The target is cobalt-precorrin-8 methylmutase.

Target sequence: MSYERRPMSIEQKSFEIITQEMGSAIDAFDATLQPVVKRVIHTTADFEYTDLLDFSDDAVQSTFDALKSGCKIYCDTNMIVNGLSKVALGKFSCKPYCLVSDEDVSKEAKERGVTRSIVGMEHAAKDPETKIFLIGNAPTALYTLLEMIKSGDCAKPSLIVAVPVGFVGAAESKEEVLKYDVPYIRVRGRKGGSTVAVAILHGLIYQIFQREGI

Starting nanobody, numbered sequentially along the chain: QVQLQESGGGLVQAGGSLRLSCAASGRTYIIRGMGWFRQAPGKEREFVAAITRRSGSTKYVDSVKGRFTISRDNSKNTVYLEMNSLKPEDTAVYYCGAFALGGLKGIYESIYAYWGQGTQVTVSS

Predicted starting complex, target first:
């Protein structure tokens, strides 16, 4: 019995091209991180990410433990929520969510005179089931999370994916992560974005979730 | 800016022991790991041992396994290389290095962004 693999063959060919163009540069990365690096390059077509990605040495194991526990995953944009594989997350009973369009968050943000990104993150960080934070857009969301960790207003996350993209505050906010004792994956500088956050989580979860051809 | 200062080198007879230290100063929070390399006269610099900052995971070159132990004290931003059962072929200048990007294997010299001045280890027969 033959099985059609056309979607996987396209992705496999992309990864083969990426591997060939990286040459020995990929060998410098730990084996469990190589799929993450390749998936970010696959998504962006940008080899500069080999120089920009930075991983805490506990990021992989802490993330696998959290995913296997069935945690909630806060995303600072709905684009991240929509980009994540429902099949893979569903296998582990993980729930991605975003609060920036939540009506109660919008009302509180107006009353306090702060952004919805700040208020949404405060609510997410106070939820003990939220263990993974994917930050692809808002430096203020990242700063809010770090401040709450410092003050003890939330539990230590199992992973912060710190990849806000932009010219204002993004690079600085990602450097701030280094001052905290938390598992992280970040992109240095101005690059990042929702699609990079998705690629990072997929590069991890597909190591513990077997995908079929499509 | 990160500065690294090695200490503890010297002359020792074969079979003896030495302990090297490398203290980091400056922006030490950017360090993801530290390692030791050595260079004998007329040879290329070679990897000896490395340790990561957060987990303390270690790597060693095969020729020193069982004889050398790398360790760290994060509160002092210092790594140590305990060298036992020293052989004349261990004679070299030992360099401390630090890398600032995580997820990279500490065995590759090219990932190290900061280097000390080196300390001489001489093992007499």
């Amino acid at each position: 019995m033959s099985y059609e693999r056309r979607p996987m063959s396209i992705e496999q060919k992309s990864f083969e091209i990426i591997t060939q163009e990286m040459g020995s540069a990929i060998d410098a990365f730990d084996a469990t991180l190589q799929p993450v690096v390749k998936r970010v390059i696959h998504t962006t077509a940008d080899f500069e990410y080999t120089d920009l990605l930075d991983f805490s040495d506990d990021a992989v194991q802490s993330t696998f433990d959290a995913l296997k526990s069935g945690c909630k995953i806060y995303c600072d944009t709905n684009m991240i929520v929509n980009g994540l594989s429902k099949v893979a997350l569903g296998k582990f009973s993980c729930k991605p969510y975003c609060l920036v369009s939540d009506e109660d968050v919008s009302k509180e943000a107006k009353e306090r005179g702060v952004t919805r990104s700040i208020v949404g993150m405060e609510h997410a960080a106070k939820d003990p089931e939220t263990k993974i934070f994917l930050i692809g857009n808002a430096p203020t969301a990242l700063y809010t999370l770090l401040e709450m960790i410092k003050s003890g207003d939330c539990a230590k996350p199992s992973l912060i994916v710190a990849v806000p993209v932009g010219f204002v505050g993004a690079a600085e906010s990602k450097e701030e992560v280094l001052k905290y004792d938390v598992p992280y994956i970040r992109v240095r500088g101005r690059k990042g974005g929702s699609t990079v956050a998705v690629a990072i989580l997929h590069g991890l979860i597909y190591q513990i979730f077997q995908r079929e051809g499509i | 800016q990160v500065q690294l200062q090695e200490s503890g080198g010297g002359l020792v007879q074969a079979g003896g022991s030495l302990r090297l230290s490398c203290a980091a100063s400056g922006r030490t929070y950017i360090i993801r790991g530290m390692g030791w390399f050595r260079q004998a006269p007329g040879k290329e610099r070679e990897f000896v041992a490395a340790i990561t900052r957060r987990s303390g995971s270690t790597k060693y070159v095969d020729s020193v396994k069982g004889r050398f132990t790398i360790s760290r004290d994060n509160s002092k931003n210092t790594v140590y290389l305990e060298m036992n059962s020293l052989k004349p072929e261990d004679t070299a200048v030992y360099y401390c290095g630090a890398f600032a990007l995580g997820g990279l294997k500490g065995i590759y010299e090219s990932i190290y962004a900061y280097w000390g001045q080196g300390t001489q280890v001489t093992v007499s027969s």

All structures and binding effects described here are computed, not measured.

The K105Y swap in the binder's CDR3 is predicted to impair binding severely relative to the starting design, which is the reference until a mutant improves on it. K105 lies against target A28, F29 and D30, hydrogen-bonds to the backbone of target D27, and pairs its own backbone with that of A28. The tyrosine mutant cannot be placed reliably on the target, perhaps because a rigid ring cannot follow the path of the flexible lysine.

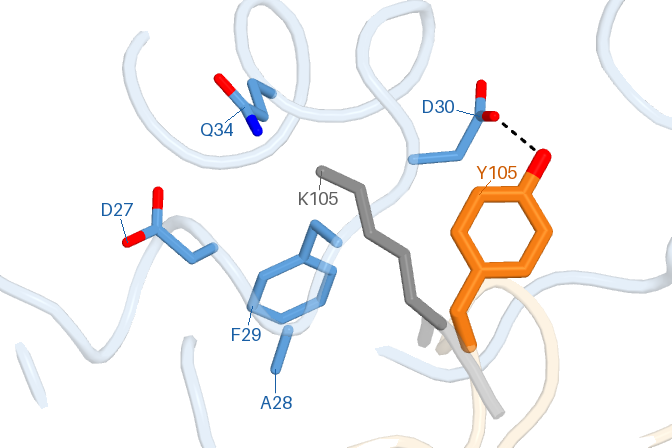
K105Y near target D27, A28, F29 and D30, with the old side chain in gray, the new one in orange and target residues in blue. Each close-up shows one of several predicted models, with close polar atoms joined by dashes; the discussion ignores those that don't recur across predictions.

G56I, in CDR2, is computed to be unfavorable. Binder G56 only grazes target D57, and isoleucine finds no lasting contact. The cost may lie in the loop's shape, since glycine allows backbone angles that other residues resist.

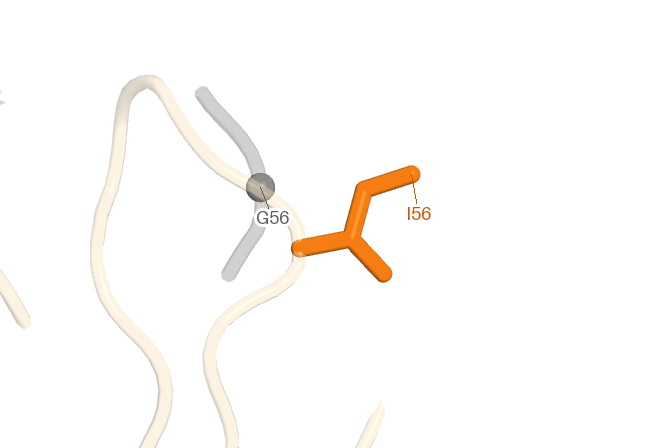
G56I, with no target residue near enough to be drawn.

With R32L in CDR1, predicted binding is reduced. The arginine forms a salt bridge with target D54 and a hydrogen bond to target Y184. A leucine side chain can make neither, which may be why this mutant has no well-defined bound position.

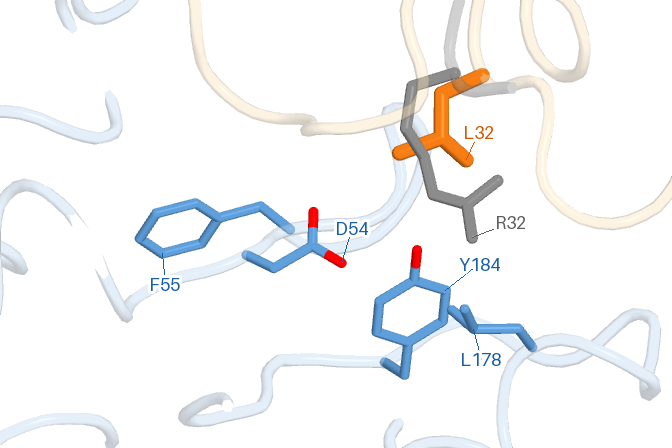
R32L beside target D54, F55, L178 and Y184.

The CDR2 mutant R54Y is a far poorer predicted binder. R54 forms salt bridges with target D58 and D181, rests against D181 and V182, and hydrogen-bonds through its backbone to D57. With tyrosine, the binding mode becomes uncertain, suggesting that this acidic patch needs a positive partner.

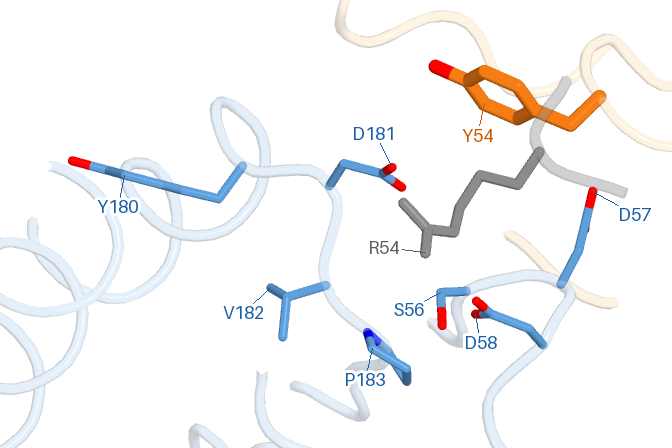
R54Y among target D57, D58, D181 and V182.

For G103D in CDR3, the predicted effect is strongly negative. G103 shares a main-chain hydrogen bond with target D30, whereas the mutant gives no dependable model of the complex. Aspartate could crowd this close approach, and it also brings negative charge toward an acidic residue.

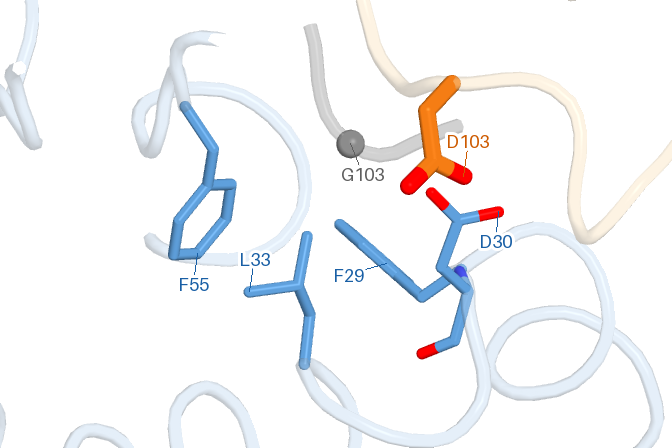
G103D laid onto the reference pose, near target F29, D30, L33 and F55.

Back in CDR2, G56D is computed to be highly unfavorable. The glycine sits just at the edge of target D57, and with aspartate the binder's placement is unresolved. As isoleucine also did harm, losing glycine is probably costly in itself, and repulsion from D57 may add to the penalty.

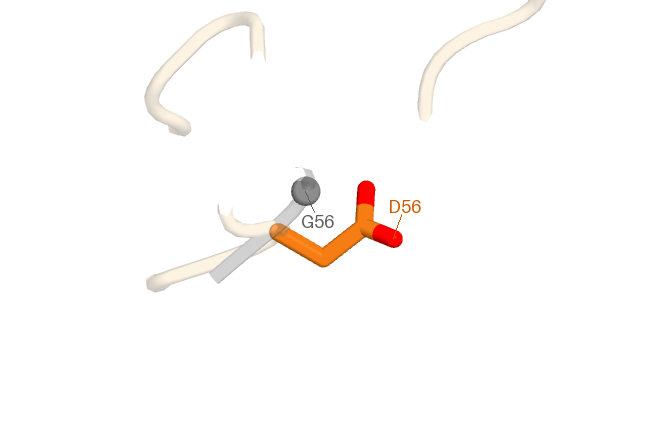
G56D, with no target residue within drawing range.

Predicted binding is essentially unchanged by Y29F in CDR1. Either ring lies against target L178 and K179, so the hydroxyl appears dispensable. Added contacts elsewhere, from binder S55 to target D57 and binder L101 to target D51, bring no clear benefit, and the reference keeps Y29.

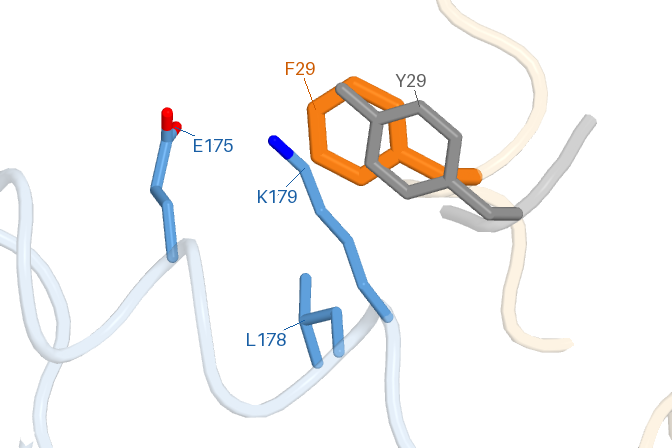
Y29F next to target E175, L178 and K179.

K105V is predicted to impair binding. Valine preserves the main-chain bond with target A28 but gives up the hydrogen bond to D27 and the packing along A28, F29 and D30, probably because it is too short. Elsewhere, binder R32 now leans on target Y184 and comes near the similarly charged target R186.

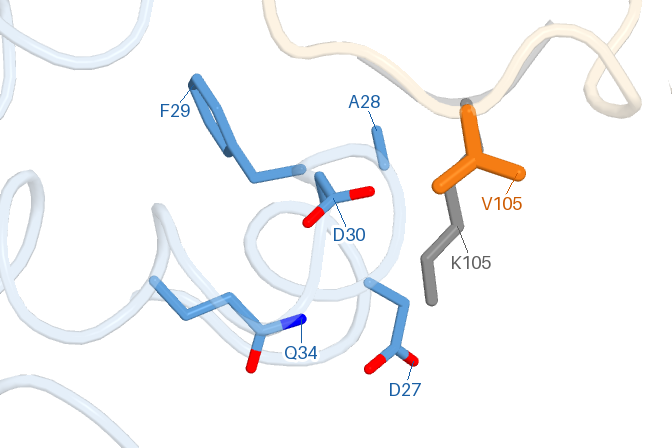
K105V with target D27, A28, F29 and D30.

The G103L swap sharply reduces predicted binding. Glycine's backbone bond to target D30 gives way to a complex with no trustworthy geometry. Leucine is neutral, so bulk or lost flexibility explains the two swaps at this position better than charge does.

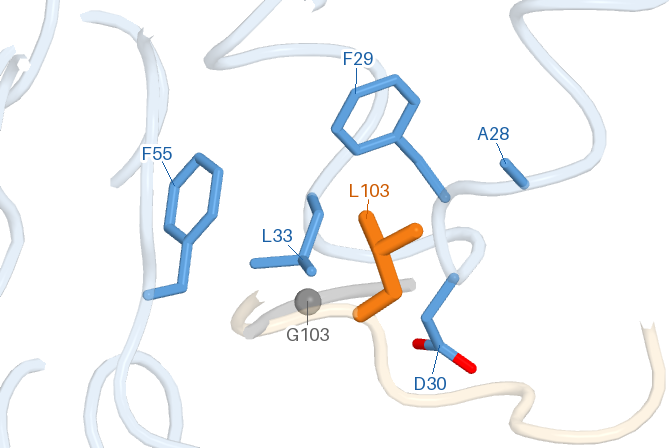
G103L near target F29, D30, L33 and F55.

G103V gives a much poorer predicted binder. Again no reliable arrangement replaces the one in which G103 bonds to target D30. Even this smaller side chain seems incompatible with the close meeting of the two backbones.

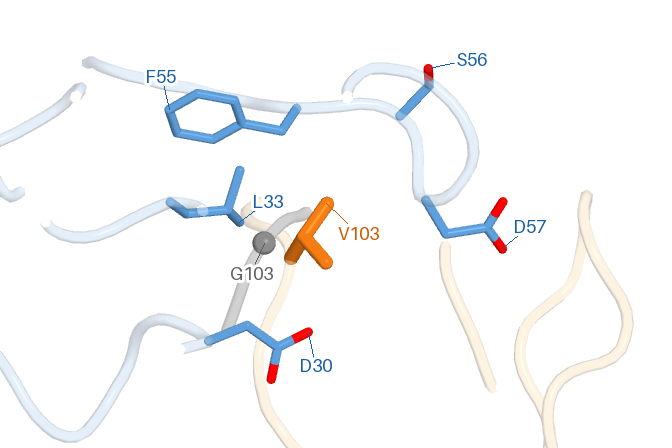
G103V near target D30, L33 and F55.

The predicted effect of K105S is negative. Like valine, serine retains only the main-chain bond with target A28, and a new contact between binder R54 and target S56 does not compensate. A polar and a nonpolar short residue thus fare alike, which points to a need for reach.

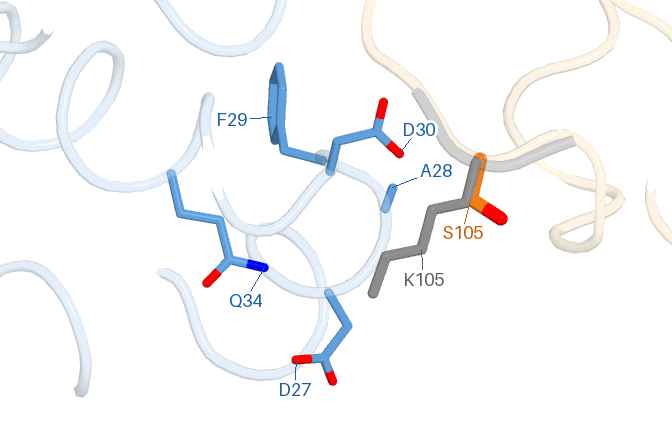
K105S alongside target D27, A28, F29 and D30.

G102Y, in CDR3, is predicted to impair binding greatly. The backbone of G102 hydrogen-bonds to target D54, but the mutant's position is too uncertain for contacts to be assigned. There is probably no room for a ring where the loop runs so near the target's strand.

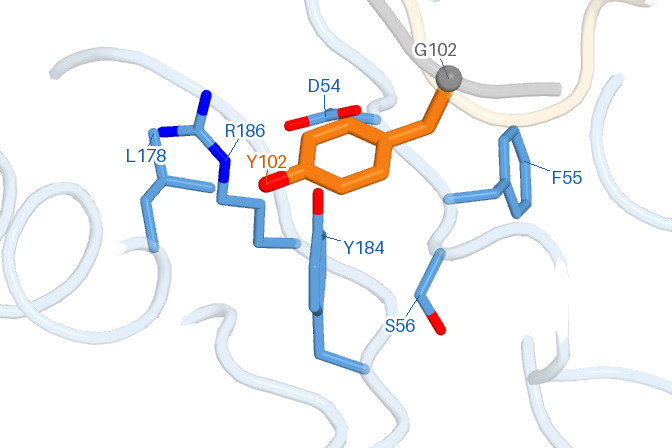
G102Y laid onto the reference pose, near target D54, F55, S56 and Y184.

With S55I in CDR2, predicted binding is greatly improved. Serine hydrogen-bonds to target D57 through both its backbone and its hydroxyl. Isoleucine keeps the backbone bond and trades the other for packing against target D57 and D58. Although these residues are charged, their carbon atoms offer a surface to cover, which may be worth more than a hydroxyl bond that competes with water. This mutant becomes the reference.

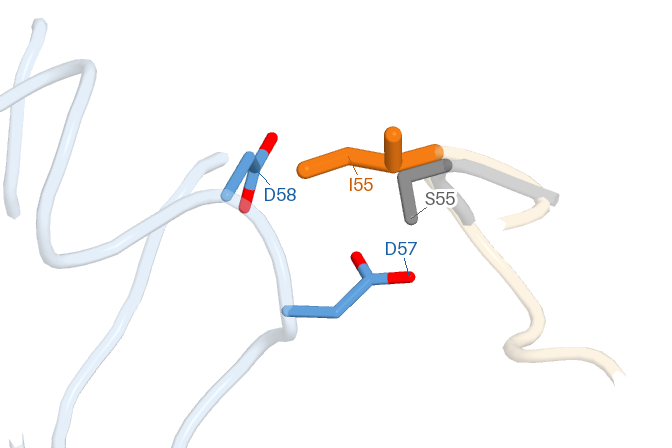
S55I beside target D57 and D58.

On the new reference, L104F in CDR3 is computed to be unfavorable. Both side chains contact target A28 and F29, but binder G102 loses a main-chain bond with target F55, and binder K105 no longer rests on A28. The larger ring may displace its neighbors in the loop, and L104 stays.

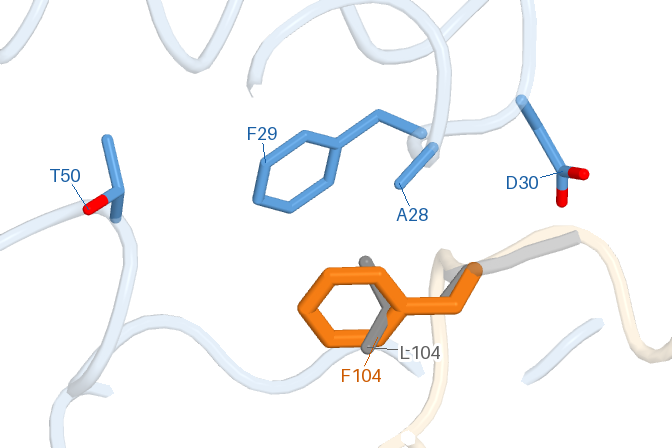
L104F with target A28, F29, D30 and T50.

K105L leaves predicted binding about the same. Leucine loses the hydrogen bond to target D27 and the contact with F29, yet holds the main-chain bond with A28 and still lies against A28 and D30. Set beside valine, serine and tyrosine, this suggests that a fairly long, nonaromatic chain matters more here than charge. The swap is not carried forward.

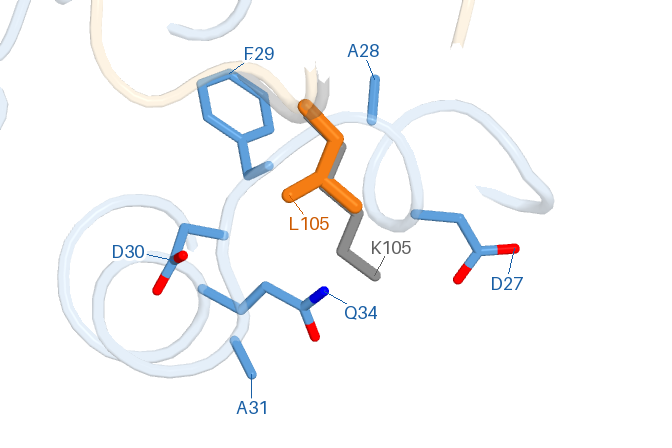
K105L near target D27, A28, F29, D30 and A31.

L101R, in CDR3, is predicted to improve binding. Leucine sits against target D54 and R188. Arginine contacts D51 and R188 and adds hydrogen bonds to the backbones of target T50, D51 and L53, while binder G103 gains a main-chain bond with target F55. Arginine's donor groups suit a cluster of backbone carbonyls, and the new bonds apparently outweigh any repulsion from R188. The reference now carries both S55I and L101R.

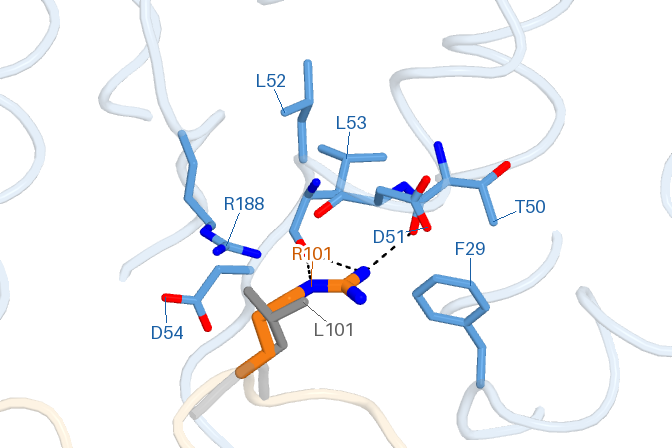
L101R among target T50, D51, L53, D54 and R188.

When K105L is made on this reference, the predicted effect is neutral. Leucine keeps the main-chain bond with target A28 and the contact with D30, but not lysine's bond to D27 or its packing on A28 and F29. Reaching D30 may be what separates the tolerated residues from the short ones. K105 is retained.

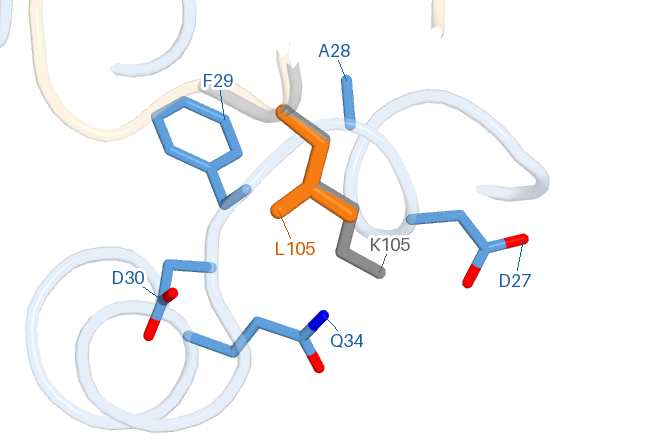
K105L beside target D27, A28, F29 and D30.

The best design overall combines S55I and L101R and is a far better predicted binder than the starting nanobody, with a confidently modelled interface.

Final sequence: QVQLQESGGGLVQAGGSLRLSCAASGRTYIIRGMGWFRQAPGKEREFVAAITRRIGSTKYVDSVKGRFTISRDNSKNTVYLEMNSLKPEDTAVYYCGAFARGGLKGIYESIYAYWGQGTQVTVSS

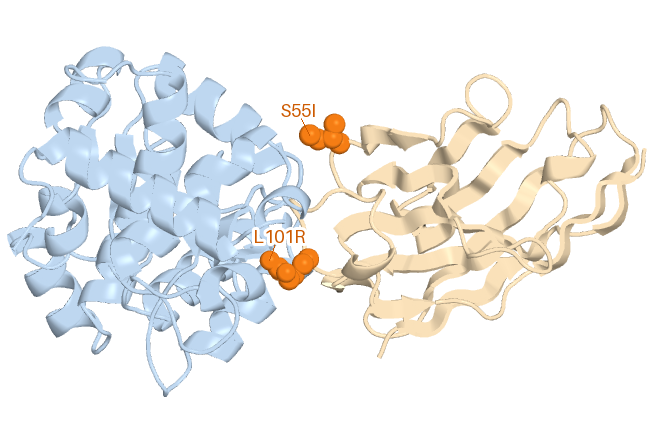
The final complex, with the target in pale blue, the binder in pale orange and the S55I and L101R side chains as orange spheres.

On this largely acidic surface, the predictions favor well-placed arginines supported by nonpolar packing. Binder R54 pairs with target D58 and D181, and binder R101 bonds to the target backbone at T50, D51 and L53. Binder R32 engages target Y184, though its initial salt bridge with D54 is absent from the final model. Next to binder T52, which hydrogen-bonds to target D57, isoleucine is preferred to serine at position 55 and covers D57 and D58. Either tyrosine or phenylalanine at binder position 29 suits target L178 and K179, while leucine at 104 and lysine or leucine at 105 suit the target stretch from A28 to D30.

The predictions also favor glycine at binder positions 102 and 103, where the backbone itself bonds to target D30, D54 and F55, and at position 56. They argue against adding side chains at these glycines, replacing R32 or R54 with uncharged hydrophobic residues, putting aromatic rings at 104 or 105, and shortening 105 to valine or serine.